Nanobody variants against a PRD domain protein

The target is a PRD domain protein (TIGR03582 family) from Eubacteriales, possibly a single domain of it.

Target sequence: MKFLNTLLKNSELDPQIRDEIIQSYQEVKEKLKVSEISMDEDGEFMFSNHILALIKRVKTHSFVEDMEEEDFEQVSKEAFDTAESLVKDLFEKEHIPINKTEVFLVATHIEMAIQKQKEVKDYE

Starting nanobody, numbered sequentially along the chain: QLQLVESGGGLVQAGGSMRLSCAASGTEFLIFMGWHRQAPGKQRELVAKISYGRTKYDDSVKGRFTISRDNTKNTVYLQMNSLKVEDTAVYYCAALDADADAKRYWGQGTQVTVSS

Modelled complex:
Amino acid sequence: MKFLNTLLKNSELDPQIRDEIIQSYQEVKEKLKVSEISMDEDGEFMFSNHILALIKRVKTHSFVEDMEEEDFEQVSKEAFDTAESLVKDLFEKEHIPINKTEVFLVATHIEMAIQKQKEVKDYE
Amino acid sequence: QLQLVESGGGLVQAGGSMRLSCAASGTEFLIFMGWHRQAPGKQRELVAKISYGRTKYDDSVKGRFTISRDNTKNTVYLQMNSLKVEDTAVYYCAALDADADAKRYWGQGTQVTVSS
């Protein structure tokens, strides 16, 4: 899977947990492929790295610091809803509620991809 | 290793104008950037932030301050007009890096002093 070997290169993970992380990562990447969101190579690498870190945080129940509600307005509803659809199963597998701050952070990657595609289209 | 470098601070008379700049180095991918300020004896507070063309301002600066961003240079600007003595503070640049840890980064700060 693209980037996965590079991103896991220096990981110190129990083999069983590593396999679960790889499976979850592949599932998110497949959902992205179906979603019609186009990313350039740098953007896809950053997204993939973030998703791997998110999967690790979900498995350890150790999430990033909460953000202000005003921050959530920095992405479109399209980006937020797409991000939620990409990652909600990660939380469901661990039987924990969806973390809105984590969804927002994924949504920032989706929003950047959307905006970059608009810029390319506008200048053709 | 994201680094944020503020510039443009200094001394200005009330009613005057000043422009702050903040350049980011060490990464190509910033989600949003903004400015906070901390007056003596007060908590650090948001002044303005910008991402993807969306802006947010604290009520105390609306109509007087304008934030803008040059994505090609990873640089954010704060144009401050109609400055008041109560705008005196250390102004900090902030950014959210899209790195895996999603950390918020801060500059060293630049002093803005508004004299009556």

All structures and effects on binding described here are computed predictions, not laboratory measurements.

The first variant puts histidine in place of Phe29 in CDR1 of the starting nanobody, which serves as the parent. The phenylalanine rests against target Met46, His109 and Met112. All told, the variant is predicted to bind about as well as the parent, and the swap is not kept. Histidine retains only the Met46 contact, which suggests that the phenyl ring's wider packing adds little.

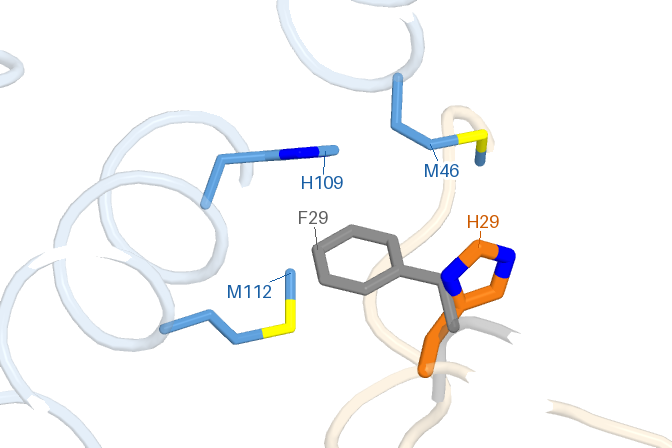
Histidine (orange) in place of binder Phe29 (gray), with target Met46, His109 and Met112 in blue. Dashes in these pictures mark polar contacts in a single prediction; the text counts only contacts that most of the models share.

In CDR3, asparagine goes in place of Asp99, which only grazes target Met46, Asn49 and His50. The modelled complex is about as tight as before, so the parent stays. Asparagine leans on Met46 and forms a hydrogen bond to Asn49 and a backbone one to His50, but these added contacts bring no evident gain.

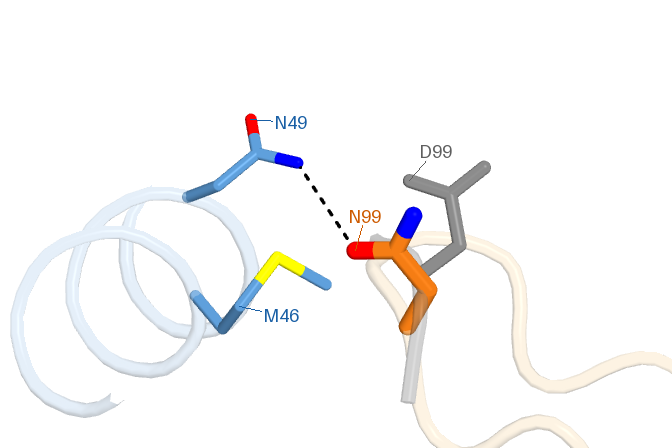
Asparagine in place of binder Asp99, beside target Met46 and Asn49.

Glycine in place of Arg54 removes a CDR2 side chain that hydrogen bonds to the backbone of target Glu73 and lies against Gln74. The predicted outcome is a less stable complex, and the swap is dropped. The variant cannot be placed on the target reliably. Losing the arginine's contacts and making the loop more flexible are both plausible causes.

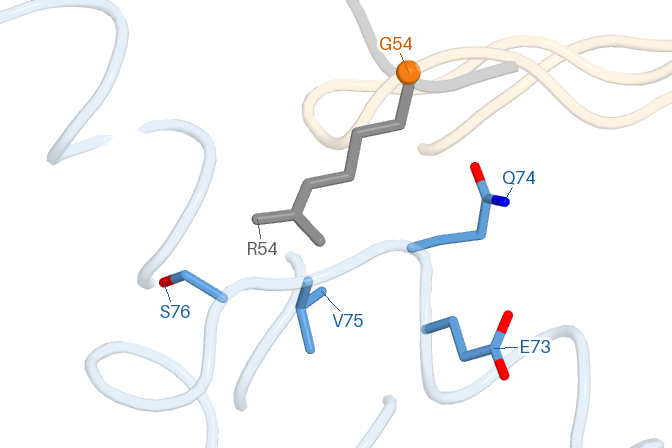
Glycine in place of binder Arg54, overlaid on the parent's pose near target Glu73, Gln74, Val75 and Ser76.

Also in CDR2, asparagine is tried in place of Tyr52, which hydrogen bonds to the backbone of target Thr108 and contacts Glu111, Met112 and Gln115. With this swap, recognition of the target is expected to continue much as before, and the parent stands. Asparagine only brushes Met112 and Gln115, so the aromatic ring appears dispensable.

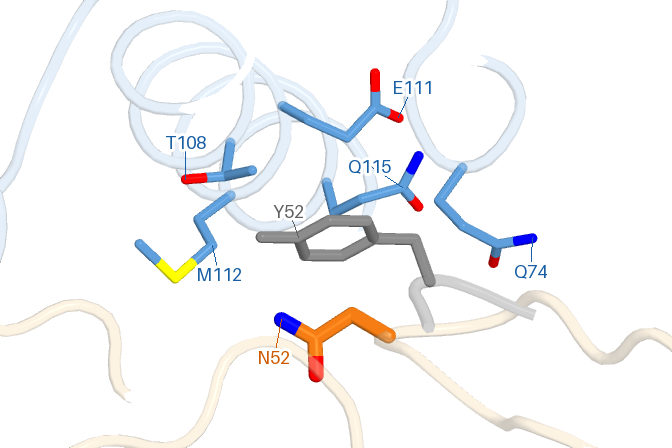
Asparagine in place of binder Tyr52, with target Thr108, Glu111, Met112 and Gln115.

The next variant has lysine in place of Ala102, a CDR3 residue that sits against target Leu105. Predicted binding deteriorates versus the parent, and lysine is not kept. No dependable bound structure emerges, but a long, charged side chain may be hard to accommodate beside a hydrophobic leucine.

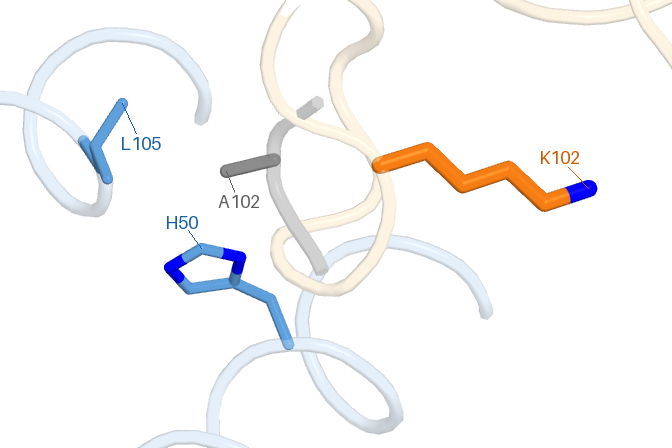
Lysine in place of binder Ala102, overlaid on the parent's pose near target His50 and Leu105.

Proline in place of Ala102 changes the same contact with target Leu105. Overall, this variant is predicted to bind more strongly, and it becomes the parent. Proline keeps Leu105 and adds target His50, while binder Phe29 loses touch with target His109. The compact, nonpolar ring probably fits this patch where lysine does not, and it may also stiffen CDR3.

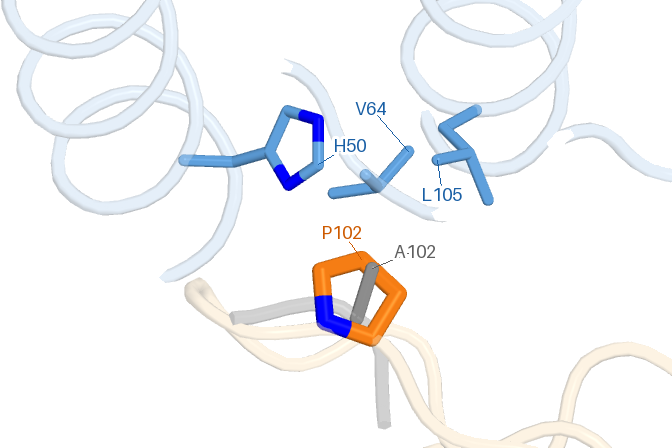
Proline in place of binder Ala102, with target His50, Val64 and Leu105.

On the Pro102 parent, tyrosine goes in place of Leu96, a CDR3 residue touching target Met67 and Phe104. The complex is predicted to be about as tight as the parent's, so leucine stays. Tyrosine holds Met67 and trades Phe104 for Leu105. Elsewhere, binder Ala98 gains a backbone hydrogen bond to target His50, Pro102 reaches target Val64, and Phe32 moves from target Gln74 to Met67. The gains and losses may offset each other.

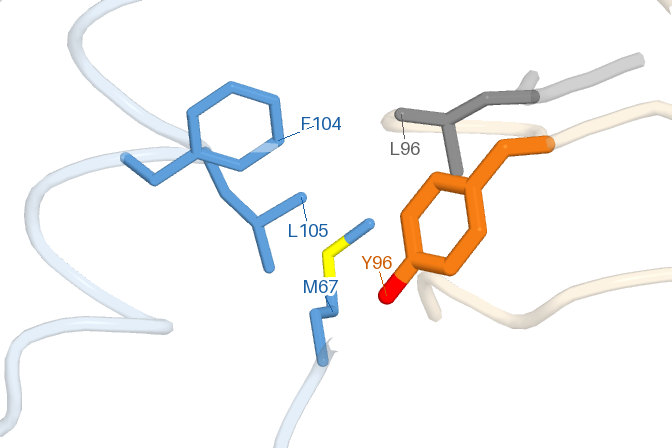
Tyrosine in place of binder Leu96, with target Met67, Phe104 and Leu105.

Arginine in place of Tyr52 replaces a ring that now lies against target Met112 and Gln115. The computed outcome is a complex of essentially unchanged stability, and the parent is retained. Arginine keeps Gln115 and forms a salt bridge with target Glu119, while binder Ala98 loses a backbone hydrogen bond to target His109. Salt bridges often yield little when water competes for the charges, which may apply here.

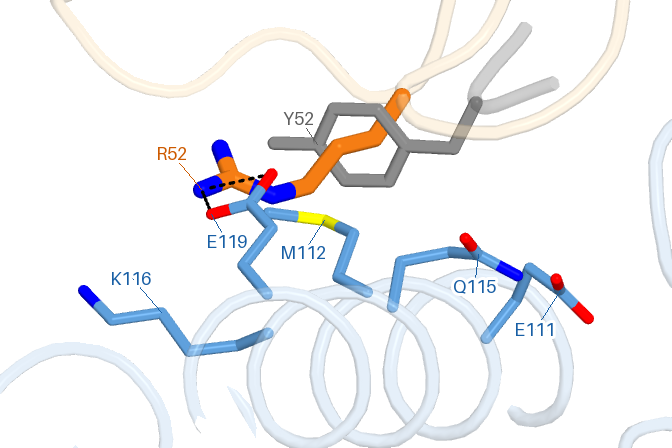
Arginine in place of binder Tyr52, with target Met112, Gln115 and Glu119.

Three swaps are then combined: histidine in place of Phe29, arginine in place of Tyr52 and tyrosine in place of Leu96. In the parent, Phe29 touches target Met46 and Met112, Tyr52 touches target Met112 and Gln115, and Leu96 touches target Met67 and Phe104. Predicted binding improves over the parent, and all three swaps are carried forward.

His29 hydrogen bonds to target Thr108 and contacts Met46, His109 and Met112. Arg52 rests on target Met112, and Tyr96 spans target Met67 and Leu105. Binder Ile31, Ala98 and Pro102 gain contacts with target Phe104, His50 and Val64 respectively, while some contacts with target Glu73 and Gln74 disappear. Each swap made little difference alone, so the benefit may come from their acting together, and none can take the credit.

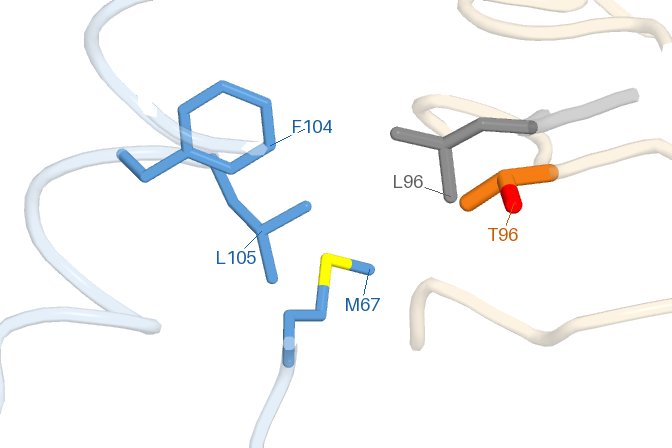
Threonine in place of binder Leu96, with target Met67, Phe104 and Leu105.



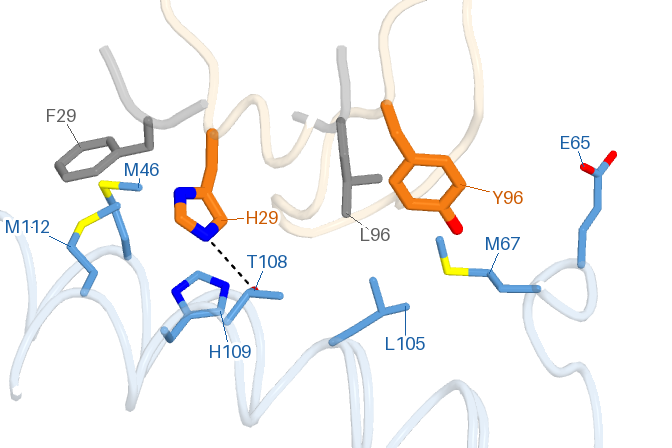
Histidine in place of binder Phe29 and tyrosine in place of Leu96, with target Met46, Met67, Leu105, Thr108, His109 and Met112.

One variant precedes that combination and is made on the parent carrying Pro102 alone: threonine in place of Leu96, which there contacts target Met67 and Phe104. With this swap, recognition is expected to deteriorate, and it is not carried forward. Threonine only skims Met67, probably because it is too short and polar to cover this hydrophobic surface.

The parent carrying His29, Arg52, Tyr96 and Pro102 next receives proline in place of Arg54, tyrosine in place of Asp99 and leucine in place of Pro102. Arg54 engages target Glu73 and Gln74, Asp99 makes a backbone hydrogen bond to target His50, and Pro102 contacts target Val64 and Leu105. All told, the variant is predicted to bind far more weakly and is discarded. The nanobody shifts on the target. Pro54 hardly reaches Glu73 and Gln74, Tyr99 meets target Gly43, Met46, Met112 and Lys116, and Leu102 meets target Phe104, Leu105 and Thr108. Binder His29 loses its hydrogen bond to Thr108 and its contacts with target Met46 and His109. The bulkier CDR3 may force the shift, but no single swap can be blamed.

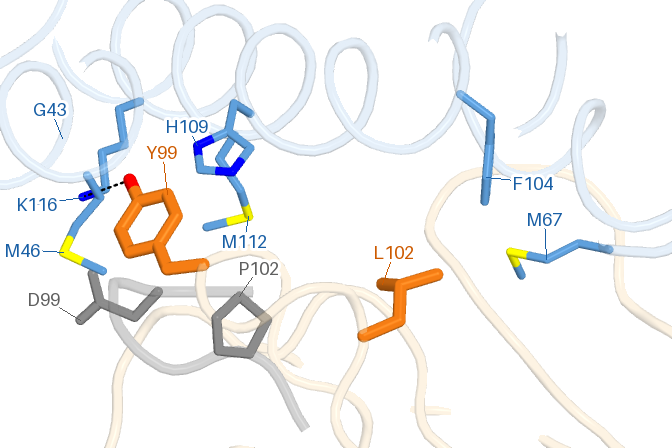
Leucine in place of binder Pro102 and tyrosine in place of Asp99, with the parent overlaid on the new pose near target Gly43, Met46, Phe104, Met112 and Lys116.

Glycine in place of Asp99 removes the side chain from a residue that holds target His50 through a backbone hydrogen bond. The complex is predicted to be tighter, and this variant becomes the parent. The backbone bond survives, and binder Glu28 takes over from His29 against target Met46. Since asparagine made no difference earlier, the gain may owe more to glycine's small size or backbone freedom than to the loss of charge.

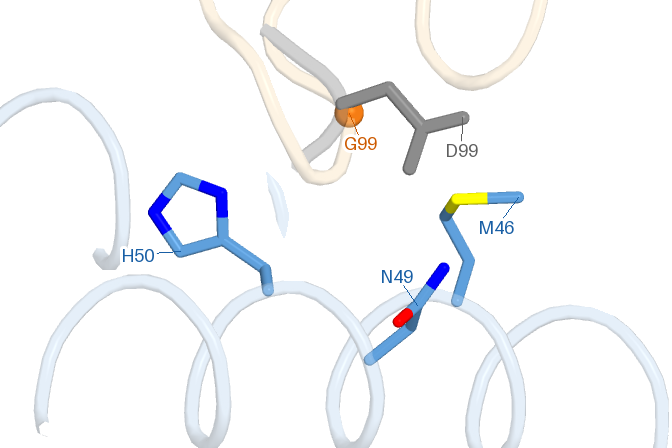
Glycine in place of binder Asp99, with target Met46, Asn49 and His50.

Phenylalanine in place of His29 restores the starting residue where histidine hydrogen bonds to target Thr108 and lies against His109 and Met112. The predicted outcome is a complex about as stable as before, so histidine stays. Phenylalanine touches the same residues without hydrogen bonding. Binder Arg52 gains a salt bridge to target Glu119, and Glu28 leaves target Met46. Either ring seems to serve at this position.

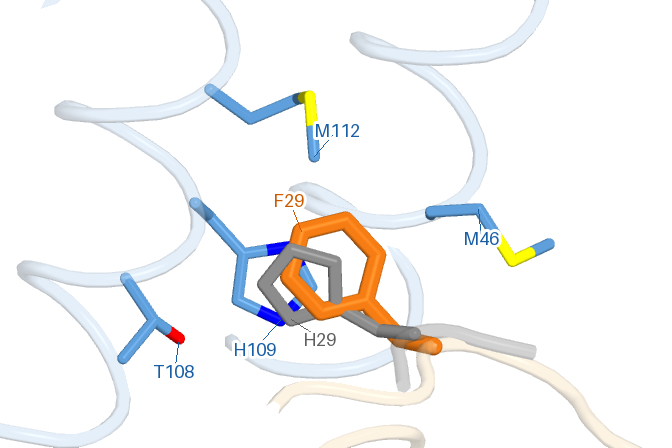
Phenylalanine in place of binder His29, with target Met46, Thr108, His109 and Met112.

In CDR2, aspartate goes in place of Ser51, which sits against target Gln74. Should this swap be made, recognition is predicted to deteriorate, so serine remains. Aspartate still touches Gln74, but binder Glu28 loses target Met46 and Arg52 loses target Gln115. A negative charge may be unwelcome near the target's acidic stretch of Glu70, Asp71 and Glu73.

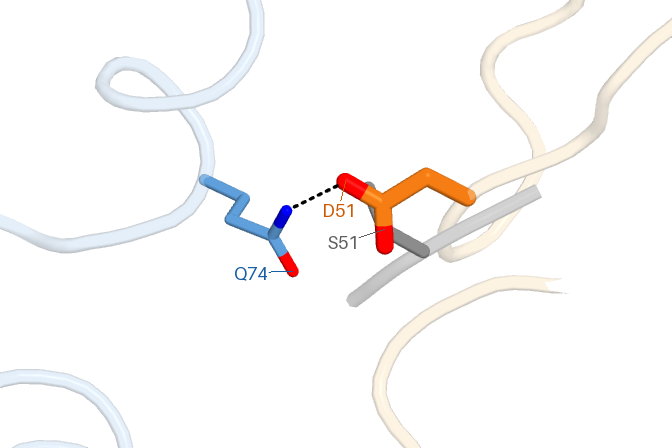
Aspartate in place of binder Ser51, beside target Gln74.

Phenylalanine in place of Tyr96 takes the hydroxyl off the ring that spans target Met67 and Leu105. Predicted binding falls relative to the parent, and tyrosine is kept. Phenylalanine touches the same residues, so the contacts do not explain the loss, although the comparison implies a role for the hydroxyl.

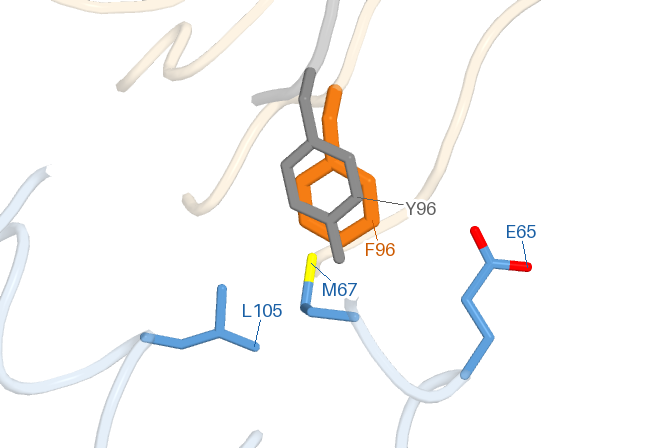
Phenylalanine in place of binder Tyr96, with target Glu65, Met67 and Leu105.

Another variant has threonine in place of His29, histidine in place of Ile31 and phenylalanine in place of Ala100. In CDR1, His29 contacts target Thr108, His109 and Met112, and Ile31 contacts target Phe104 and Thr108. In CDR3, Ala100 touches target Asn49. Taken together, the swaps are predicted to weaken binding greatly, and none is kept. The variant has no trustworthy placement on the target. Lost hydrophobic packing at position 31 or crowding at position 100 could contribute, but the effects cannot be separated.

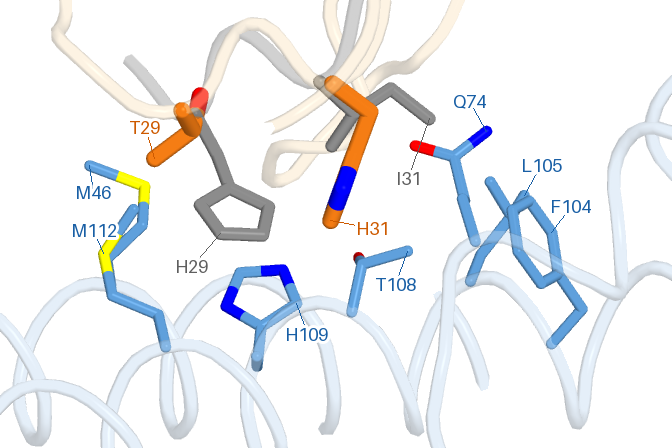
Histidine in place of binder Ile31 and threonine in place of His29, overlaid on the parent's pose near target Phe104, Thr108, His109 and Met112.

Methionine in place of Glu28, tyrosine in place of Arg52 and tryptophan in place of Tyr96 are tried together. Glu28 touches target Met46, Arg52 touches target Gln115, and Tyr96 touches target Met67 and Leu105. The modelled complex is far looser, and the parent stands. Met28 scarcely meets Met46, and Trp96 keeps only Met67. Tyr52 hydrogen bonds to the backbone of target Thr108 and contacts Glu111 and Met112. Because tyrosine and arginine were interchangeable at position 52 earlier, the other swaps are likelier causes, though neither is tested alone.

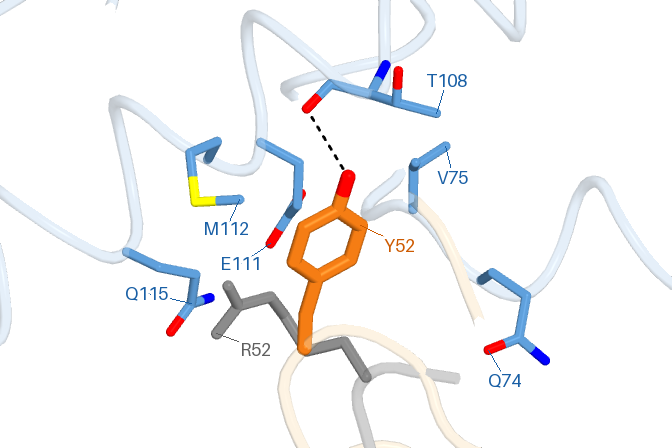
Tyrosine in place of binder Arg52, with target Thr108, Glu111, Met112 and Gln115.

Tyrosine in place of Phe32 adds a hydroxyl to a CDR1 ring resting on target Met67. With this swap, recognition is expected to remain about the same, and phenylalanine stays. Tyrosine makes only glancing contact with target Met67 and Gln74, which suggests that close packing here is not critical.

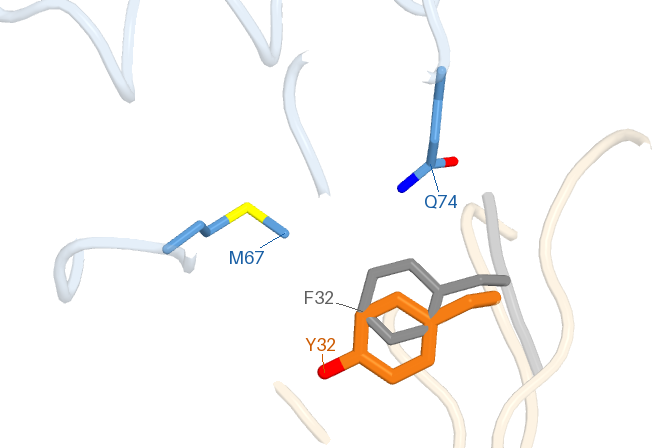
Tyrosine in place of binder Phe32, with target Met67 and Gln74.

Isoleucine in place of Tyr96 puts a branched aliphatic side chain where the ring covers target Met67 and Leu105. Predicted binding deteriorates sharply versus the parent, and the swap is dropped. Isoleucine reaches Met67 alone, binder Glu28 loses target Met46, and Phe32 picks up target Gln74. Like threonine, isoleucine branches close to the backbone and probably cannot span the patch as leucine or tyrosine can.

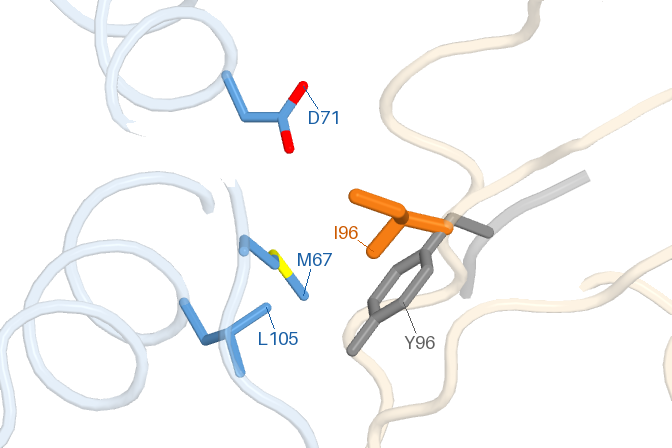
Isoleucine in place of binder Tyr96, with target Met67, Asp71 and Leu105.

The best design overall carries His29, Arg52, Tyr96, Gly99 and Pro102. It is predicted to bind far better than the starting nanobody, with moderate confidence in the modelled interface.

Final sequence: QLQLVESGGGLVQAGGSMRLSCAASGTEHLIFMGWHRQAPGKQRELVAKISRGRTKYDDSVKGRFTISRDNTKNTVYLQMNSLKVEDTAVYYCAAYDAGADPKRYWGQGTQVTVSS

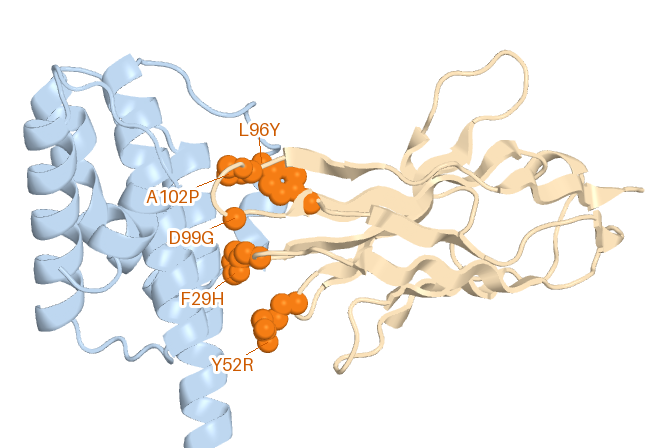
The whole final complex, with the target in pale blue, the binder in pale orange and the side chains that differ from the start as orange spheres.

The predictions favor a binder whose CDR3 covers the target's hydrophobic Val64, Met67 and Leu105. Binder position 96 does best with tyrosine, which only matches leucine at first but outperforms phenylalanine and isoleucine in the final background. Position 102 favors compact, nonpolar proline. Position 99 favors glycine, in a run of small residues where Ala98 and Gly99 make backbone hydrogen bonds to target His50.

Along the target's acidic stretch, the favored design offers positive charge: binder Lys49, Arg54 and Lys56 pair with target Asp71, Glu73 and Glu70 respectively, though only Arg54 is probed by a swap. In CDR1, histidine or phenylalanine at position 29 covers target Thr108, His109 and Met112, while binder Ile31 lies against target Phe104. Binder position 32 accepts phenylalanine or tyrosine, and position 52 tolerates tyrosine, asparagine or arginine.

The predictions argue against aspartate at binder position 51, glycine at 54, threonine or isoleucine at 96 and lysine at 102. The combinations that bring bulkier residues into CDR3 also fare very poorly in the models, although the responsible swaps are not isolated.